Client: What is the target, and where does the antibody sit?

Consultant: It is a DUF5615 domain-containing protein from Kosakonia, possibly just one domain of it. The modelled site covers an arginine-rich strand, a neighbouring strand, and nearby loops and helix.

Client: Here is the target sequence: MTSNKRWLSFILAEEGTFDALLCKFERAFQQPLICRDDKGRYIARAVCQDFEIQVIDKQDRLSELLCDEHYVLDVIIASDDHFNEAFEARIKALLSDHAIQWTRRRWAPHSLS

And the starting antibody Fv: VH: EVQLEQSGAELMKPGASVKISCKATGYDIGFLEMEWIKQRPGHSLEWIGEINLHFGSGYYNEKVKGKVTFTADASSNTAYMQLSSLTSEDSAVYYCARGDWALLYWGQGTTLTVSS VL: DIELTQSPATLSVTPGDSVSLSCRASQSGNIILHWYQQKSHESPRLLIKYNSKLESGIPSRFSGSGSGTDFTLSINSVETEDFGVYFCQQSLQDPLTFGGGTKLDIK

Predicted complex (target, then binder):
């Protein structure tokens, strides 16, 4: 049975290195981020208690997505318990508290596969 | 496919308020966010803001704060935009649109004419 | 706000001509840019997303190029159905902004 996922994405306005950014995220979310090369793009992932995050390097060596010159945060939820305004505000506050700058966010529609 | 159907043209007097609707139909992807765009003759397309259809909360361009209020009815996948204290500057075609970062689906537009 | 400046404002061509439409952003950094076509009395139609990605169902005579702050929409061998107004739009940051448009007219 295919599960539905939703994600909250942020275009980040961070200018430091990817490693420096990951340190901020590890402190903010209190979870280690595991970095992988995903088809020419580095993606660092963490599993939090009730959601996942991935931080996407601004270099996409295949140039397939909008993150070529900007770091991206995806917050991935598997249940509608976090599909609400309070959760979005919680994530924004977490980013602000740890000096992680962003310019635009959006909720992605979930997909069925 | 997703389709966005907007309410019909409106002829209004200055000082009135109007509510424009945008109903989403098509495949069930959980229509999350809907953008609103204003187009006046001789002017650029202007982003008014967006509404989350599930939460009912809106995010507004600062230039329209106090003029525009977004609401939504999640059970019918319908977004609403209310414009208040109408002036001739509000005369335009108003679009709803959605997509990921690009705007793939557009409503047919709602023409608002404000005249004395 | 990121201001987008399109040029030329109007371009008159004969079907079969090839054309290039320009969009320039007001600030440095790489802009995330999309292109739309709007025919008379119609809603805008997405042509190119993410600077250079052709949307499904759009004819291959359309292409997008550019990076940073300077972007081009190219139409190879214009057809009669291509006449209308073309807009660029950025989705890097709020507020979303559009260029003023380029009108493609038949000569």
């Amino acid at each position: 049975m295919t599960s539905n996922k939703r994600w909250l994405s942020f275009i980040l306005a961070e200018e430091g290195t990817f490693d420096a950014l990951l340190c901020k995220f590890e402190r903010a979310f209190q979870q280690p981020l595991i970095c992988r090369d995903d088809k020419g793009r580095y993606i660092a992932r963490a599993v939090c208690q009730d959601f996942e995050i991935q931080v996407i390097d601004k270099q996409d060596r295949l140039s397939e997505l909008l993150c070529d010159e900007h770091y991206v945060l995806d917050v991935i939820i598997a249940s509608d318990d976090h599909f609400n305004e309070a959760f979005e505000a919680r994530i924004k506050a977490l980013l602000s508290d740890h000096a992680i700058q962003w310019t635009r966010r959006r909720w992605a529609p979930h997909s069925l596969s | 496919e997703v389709q966005l159907e907007q309410s019909g043209a409106e002829l209004m007097k200055p000082g009135a308020s109007v509510k424009i609707s945008c109903k989403a139909t098509g495949y069930d992807i959980g229509f999350l966010e809907m953008e609103w765009i204003k187009q006046r003759p001789g002017h650029s397309l202007e982003w008014i803001g967006e509404i989350n259809l599930h939460f009912g909360s809106g995010y507004y361009n600062e230039k329209v704060k106090g003029k525009v209020t977004f609401t939504a009815d999640a059970s019918s996948n319908t977004a609403y935009m209310q414009l208040s204290s109408l002036t001739s500057e509000d005369s335009a075609v108003y679009y709803c649109a959605r997509g990921d970062w690009a705007l793939l689906y557009w409503g047919q537009g709602t023409t608002l004419t404000v005249s004395s | 706000d990121i201001e987008l400046t399109q040029s030329p404002a109007t371009l008159s061509v004969t079907p079969g001509d090839s054309v290039s439409l320009s969009c320039r952003a007001s600030q440095s950094g790489n802009i995330i840019l999309h292109w739309y076509q709007q025919k008379s009395h119609e809603s805008p139609r997405l042509l190119i997303k993410y600077n250079s990605k052709l949307e499904s169902g759009i004819p291959s005579r359309f292409s997008g190029s550019g990076s940073g702050t300077d972007f081009t929409l190219s139409i190879n061998s214009v057809e009669t159905e291509d006449f209308g107004v073309y807009f660029c739009q950025q989705s890097l940051q709020d507020p979303l902004t559009f260029g003023g448009g380029t009108k493609l007219d038949i000569k």

Consultant: Numbering is sequential along each chain. Antibody residues carry VH or VL, and all others are the target's. Every structure and outcome here is a computer prediction, with no laboratory measurement behind it.

Client: VH Asn52 lightly touches Phe83 and Trp107. Does VH N52I show enhanced affinity over the start?

Consultant: Yes, predicted affinity is enhanced, making this the current lead. VH Ile52 only grazes Glu88 and Trp107, and VH Glu33 stops resting against Trp107. A nonpolar side chain may suit these aromatic surroundings, but the contacts hardly explain the gain.

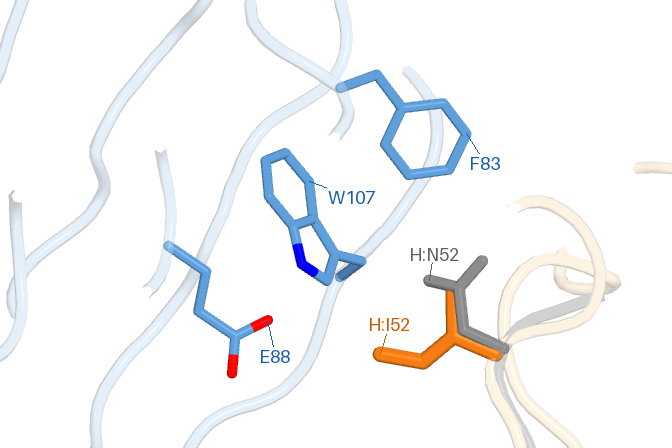
VH N52I is shown with Phe83, Glu88 and Trp107, the old side chain in gray, the new in orange and target residues in blue. These views use one predicted model apiece and draw its polar contacts as dashes; only those that persist from model to model count as bonds in the text.

Client: VH Trp101 lies against Ile11, Arg104, Arg105 and Arg106, and VL Gln93 against Thr103. What consequence does VH W101Y + VL Q93N have?

Consultant: Predicted binding becomes far weaker than the current lead's. No reliable bound arrangement emerges, so the pair alone cannot show which mutation is responsible.

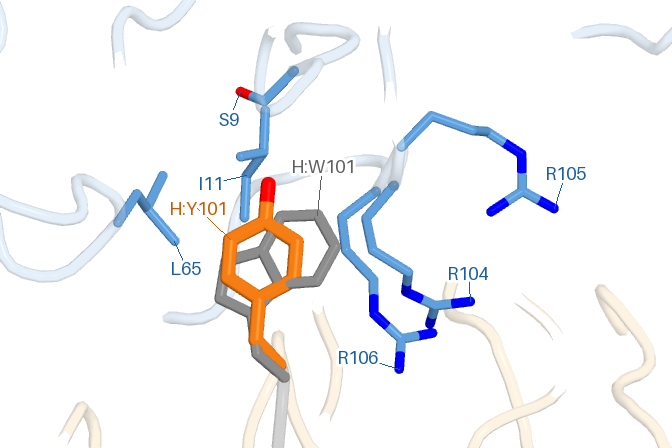
VH W101Y is shown with Ser9, Ile11, Leu65 and Arg104 to Arg106.

Client: Which direction does binding move with VH W101Y alone, replacing that same tryptophan?

Consultant: Downward, in the prediction. VH Tyr101 merely brushes Arg106, and VH Tyr59 loses its hydrogen bond to Lys92. Tryptophan's larger ring system probably spans the isoleucine and arginines as tyrosine cannot. The pair's steeper fall suggests VL Q93N adds its own cost there.

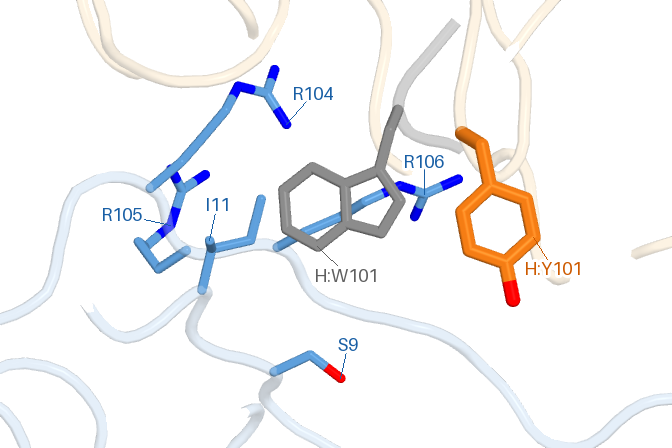
VH W101Y is shown with Ser9, Ile11 and Arg104 to Arg106.

Client: VH Ile29 grazes Pro109. What does VH I29L do to affinity?

Consultant: Nothing meaningful; predicted affinity holds steady, and the current lead stays. VH Leu29 makes no lasting contact, and VL Asn30 stops leaning on His70. The original touch probably contributes little.

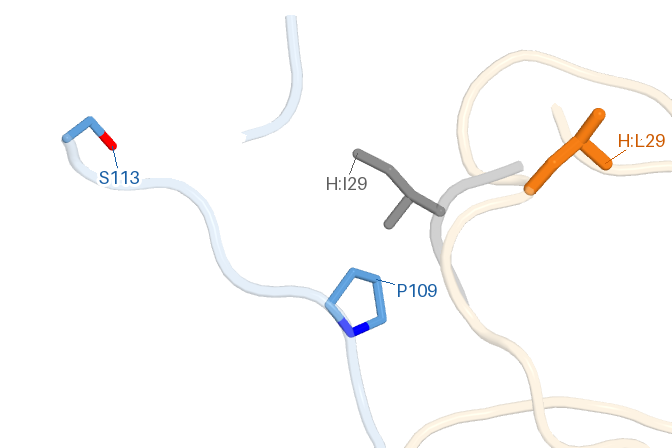
VH I29L is shown with Pro109 and Ser113.

Client: The backbone of VH Asp100 hydrogen-bonds to Arg106. True or false: VH D100E would cost some binding.

Consultant: False; predicted binding is retained, though the mutation is not adopted. VH Glu100 makes the same backbone bond, which presumably tolerates a slightly longer side chain.

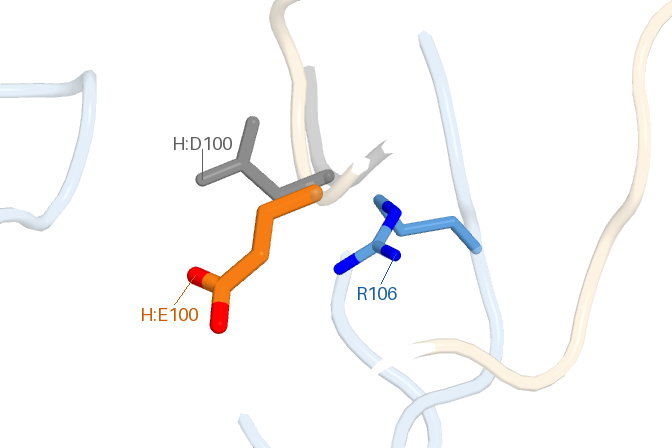
VH D100E is shown with Arg106.

Client: VH Glu33 forms a salt bridge with Arg105, rests against Arg106 and hydrogen-bonds to Trp107's backbone. VH Gly99 just reaches Arg106. Describe how VH E33Y + VH G99E binds.

Consultant: It is predicted to bind far more weakly than the current lead, with no dependable docked position. Removing a well-connected acid could be responsible, as could crowding where glycine leaves room.

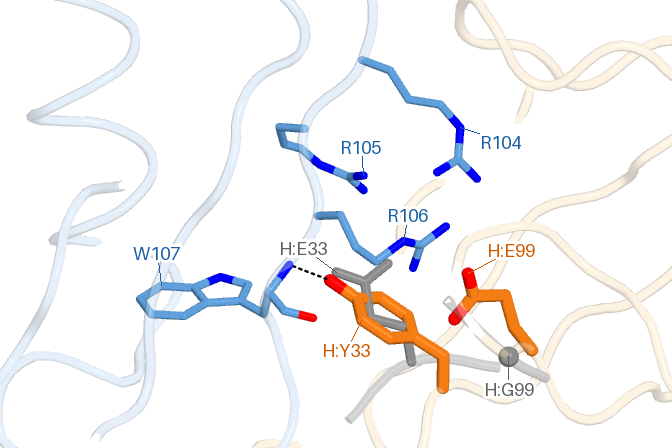
VH E33Y + VH G99E is shown with Arg104 to Trp107.

Client: VH Gly30 skims Pro109, and VH His54 sits against Phe83. Does VH G30M + VH H54F show enhanced affinity?

Consultant: No, predicted affinity is diminished. VH Met30 finds no stable partner, while VH Phe54 keeps the Phe83 contact. VH Tyr59 loses Lys92 and VL Gln93 loses Thr103. That may reflect a shifted fit, attributable to neither mutation alone.

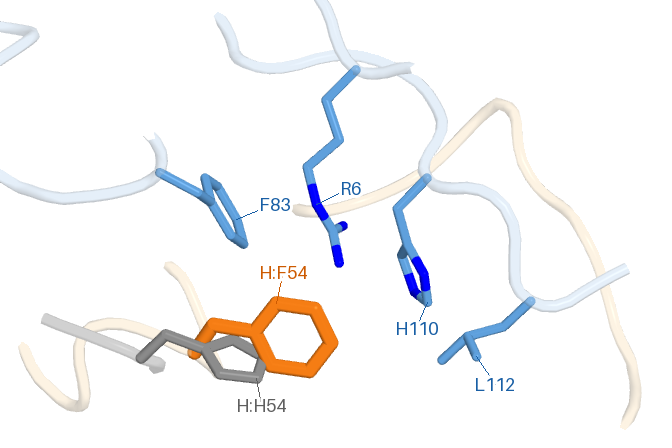
VH H54F is shown with Arg6, Phe83, His110 and Leu112.

Client: VH Phe55 covers Phe83, Asn84, Glu85 and Trp107. VL Asn30 leans on His70 with a backbone hydrogen bond. What consequence does VH F55T + VL N30R have?

Consultant: Predicted binding becomes weaker. VH Thr55 keeps only Phe83, and hydrogen bonds from VH Ser57 to Glu85 and VH Tyr59 to Lys92 disappear. VL Arg30 keeps the backbone bond and gains a salt bridge with Glu69, while VH Ile52 settles against Trp107. Losing the ring's coverage plausibly outweighs these gains, though neither mutation is isolated.

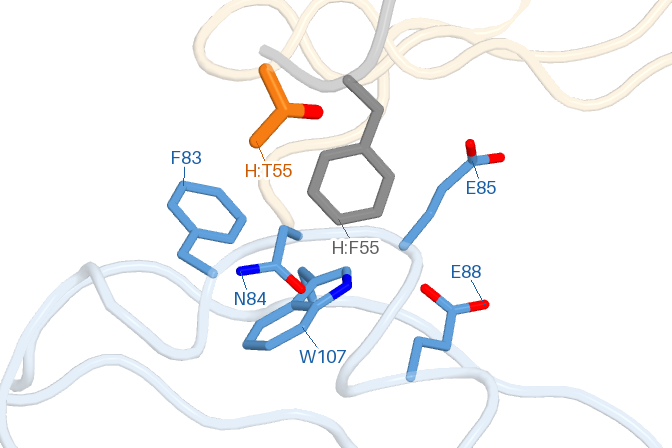
VH F55T is shown with Phe83, Asn84, Glu85, Glu88 and Trp107.

Client: VL Asp94 forms a salt bridge with Arg104. Which direction does binding move with VL D94G?

Consultant: Sharply downward in the prediction, leaving no trustworthy complex. As a lone mutation, it suggests this charge pair is an anchor, though glycine may also loosen the loop.

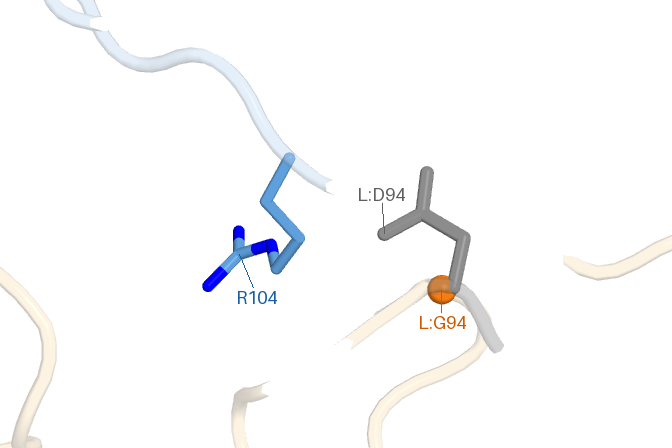
VL D94G is shown with Arg104.

Client: VH Phe55 covers the Phe83 patch, while VL Leu92 touches His70 and bonds through its backbone to Thr103. What does VH F55Y + VL L92V do to affinity?

Consultant: It lowers predicted affinity. VH Tyr55 keeps Phe83, Asn84 and Glu85 and hydrogen-bonds to Glu88 and Trp107. VL Val92 preserves the leucine's contacts, VH Ile52 gains packing with Trp107, and VH Trp101 reaches Ser9. These contacts do not explain the decline.

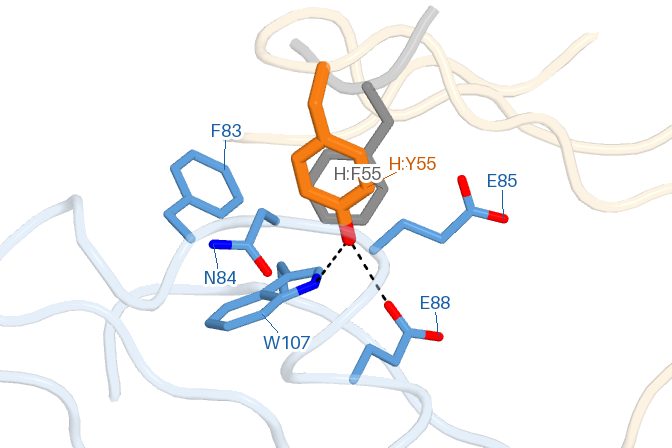
VH F55Y is shown with Phe83, Asn84, Glu85, Glu88 and Trp107.

Client: VH Tyr27 brushes Ser113, and VL Leu96 rests against Arg104. True or false: VH Y27F + VL L96R would cost some binding.

Consultant: True, predicted binding drops. VH Phe27 has no lasting contact, and VL Arg96 puts positive charge against Arg104. That arginine gains a bond to VL Ser91's backbone but loses its salt bridges with VH Glu35 and VH Glu50. VH Tyr59 also loses Lys92. Disturbance around Arg104 is a likely contributor.

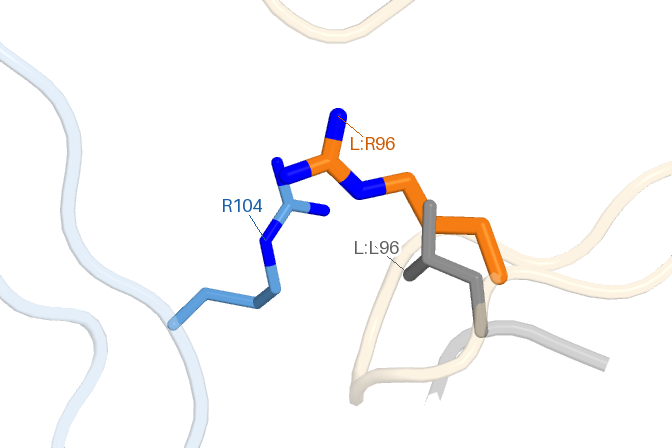
VL L96R is shown with Arg104.

Client: Describe how VL L96D binds, with an acid replacing that leucine beside Arg104.

Consultant: It is predicted to bind more weakly than the current lead. VL Asp96 forms a salt bridge with Arg104, but again the VL Ser91 bond appears and the VH Glu35 and VH Glu50 bridges vanish. Either charge seems to redirect the arginine, whereas leucine may hold it in place.

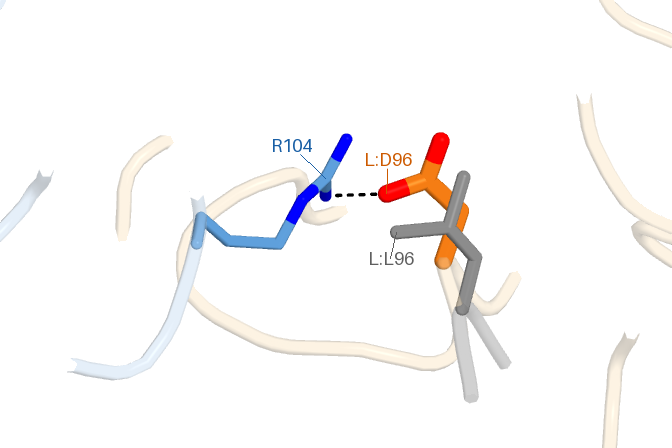
VL L96D is shown with Arg104.

Client: VH Ile29 grazes Pro109, and VH Phe31 has no consistent contact. Does VH I29S + VH F31Y show enhanced affinity?

Consultant: Yes, predicted affinity is enhanced, and both mutations enter the current lead. VH Ser29 still grazes Pro109, while VH Tyr31 lies against Leu112. VH Ile52 gains packing with Trp107, and VH Trp101 with Ser9. The Leu112 contact may help, but the credit belongs to the pair.

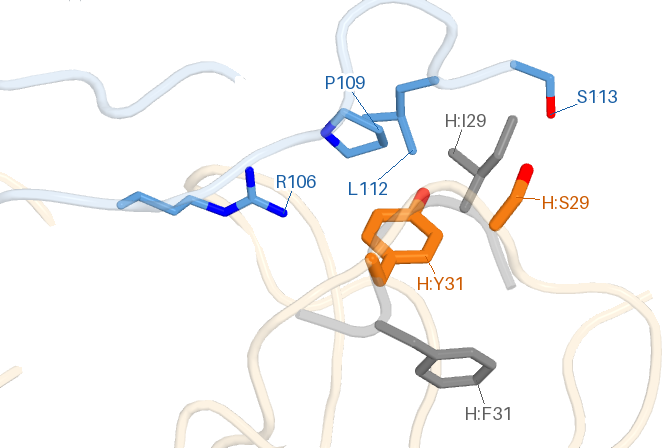
VH I29S + VH F31Y is shown with Arg106, Pro109, Leu112 and Ser113.

Client: VH Glu33 engages Arg105, Arg106 and Trp107, and VH Ile52 now sits against Phe83 and Trp107. What consequence does VH E33D + VH I52R have?

Consultant: Predicted binding becomes weaker. VH Asp33 only skims Arg106, apparently too short for glutamate's interactions. VH Arg52 forms salt bridges with Glu85 and Glu88 but lies near the like-charged Arg105. VH Tyr59 trades its Glu88 and Lys92 hydrogen bonds for Arg105. Either mutation could be costly.

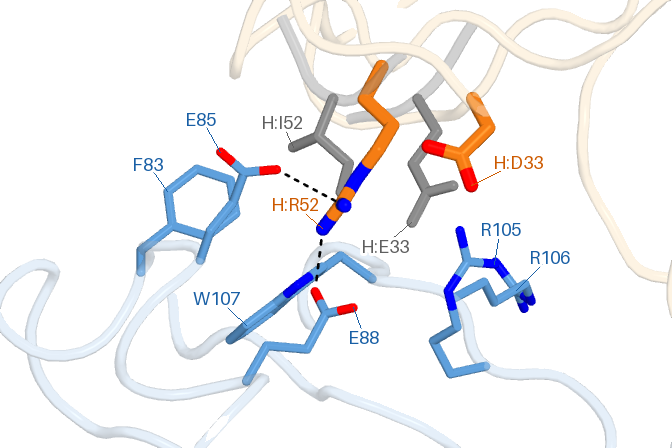
VH E33D + VH I52R is shown with Phe83, Glu85, Glu88 and Arg105 to Trp107.

Client: VH His54 touches Phe83, and VL Leu92 meets His70 and Thr103. Which direction does binding move with VH H54F + VL L92N?

Consultant: Steeply downward, in the prediction. VH Phe54 keeps Phe83, while VL Asn92 keeps the Thr103 backbone bond and hydrogen-bonds to His70 instead of packing there. VL Asp94 closes on Arg104, but VH Ile52 loses Phe83 and Trp107, and VH Trp101 loses Ser9. Reduced packing may matter, though the blame cannot be divided.

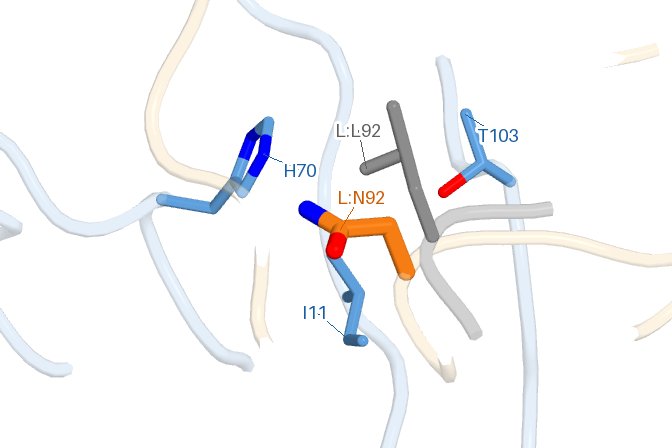
VL L92N is shown with Ile11, His70 and Thr103.

Client: VH Leu32 nestles among Arg6, Phe83, Trp107, Ala108 and Pro109. VH Glu50 forms salt bridges with Arg104 and Arg105. What does VH L32F + VH E50L do to affinity?

Consultant: It raises predicted affinity, and both mutations join the current lead. VH Phe32 keeps the same neighbours, VH Leu50 only brushes the arginines, and VH Ile52 loses Phe83. The larger ring may fill its niche better, but neither mutation is isolated. The VH Glu50 bridges appear dispensable in this combination.

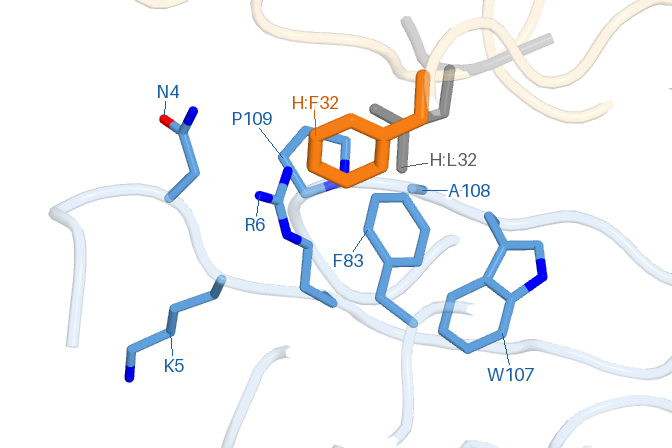
VH L32F is shown with Asn4, Lys5, Arg6, Phe83 and Trp107 to Pro109.

Client: VH Phe55 still covers Phe83, Asn84, Glu85 and Trp107, and VL Leu96 supports Arg104. True or false: VH F55Y + VL L96M would cost some binding.

Consultant: True, much predicted binding is lost. VH Tyr55 again hydrogen-bonds to Glu88 and Trp107, VL Met96 scarcely reaches Arg104, and VH Trp101 loses Ser9. The bridge from VH Glu35 to Arg104 breaks, as with every replacement of VL Leu96. Leucine's shape may therefore matter, although the tyrosine could also contribute.

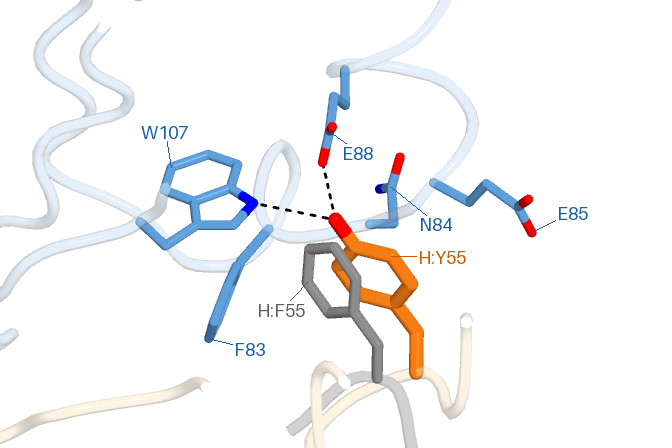
VH F55Y is shown with Phe83, Asn84, Glu85, Glu88 and Trp107.

Client: Which design comes out best overall?

Consultant: The one carrying VH I29S + F31Y + L32F + E50L + N52I, with a confidently modelled interface and far better predicted binding than the start.

Its sequence is: VH: EVQLEQSGAELMKPGASVKISCKATGYDSGYFEMEWIKQRPGHSLEWIGLIILHFGSGYYNEKVKGKVTFTADASSNTAYMQLSSLTSEDSAVYYCARGDWALLYWGQGTTLTVSS VL: DIELTQSPATLSVTPGDSVSLSCRASQSGNIILHWYQQKSHESPRLLIKYNSKLESGIPSRFSGSGSGTDFTLSINSVETEDFGVYFCQQSLQDPLTFGGGTKLDIK

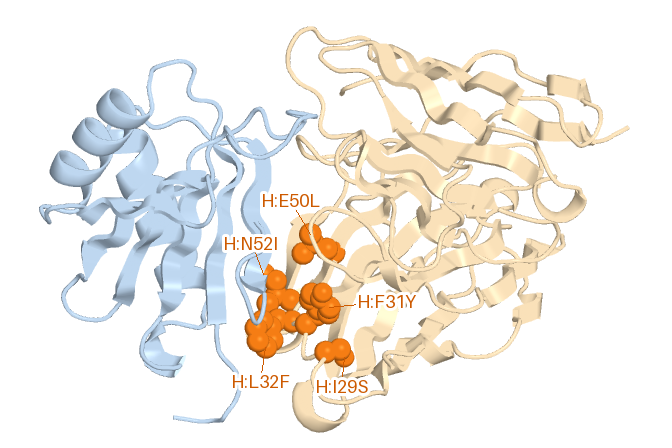
The whole final complex is shown with the target in pale blue, the antibody in pale orange and side chains differing from the start as orange spheres.

Client: So what does this target want from a binder?

Consultant: The predictions favor well-placed acids facing Arg104 to Arg106: VL Asp94, VH Glu33 and VH Glu35. They favor broad VH Trp101 across those arginines and Ile11, with VL Leu96 beside Arg104. Around Phe83 and Trp107, they favor nonpolar VH Phe32, VH Ile52 and VH Phe55, with VH Tyr59 hydrogen-bonding to Glu88 and Lys92. VH Ser29, VH Tyr31, VH Phe32 and VH Leu50 are supported only through paired mutations.

They argue against removing the acid at VL 94, shrinking VH Trp101 or charging VL 96 and, less certainly, against replacing VH Glu33, VH His54, VH Phe55 or VL Leu92. A new salt bridge or hydrogen bond is no guarantee of better predicted binding, especially when it displaces existing contacts.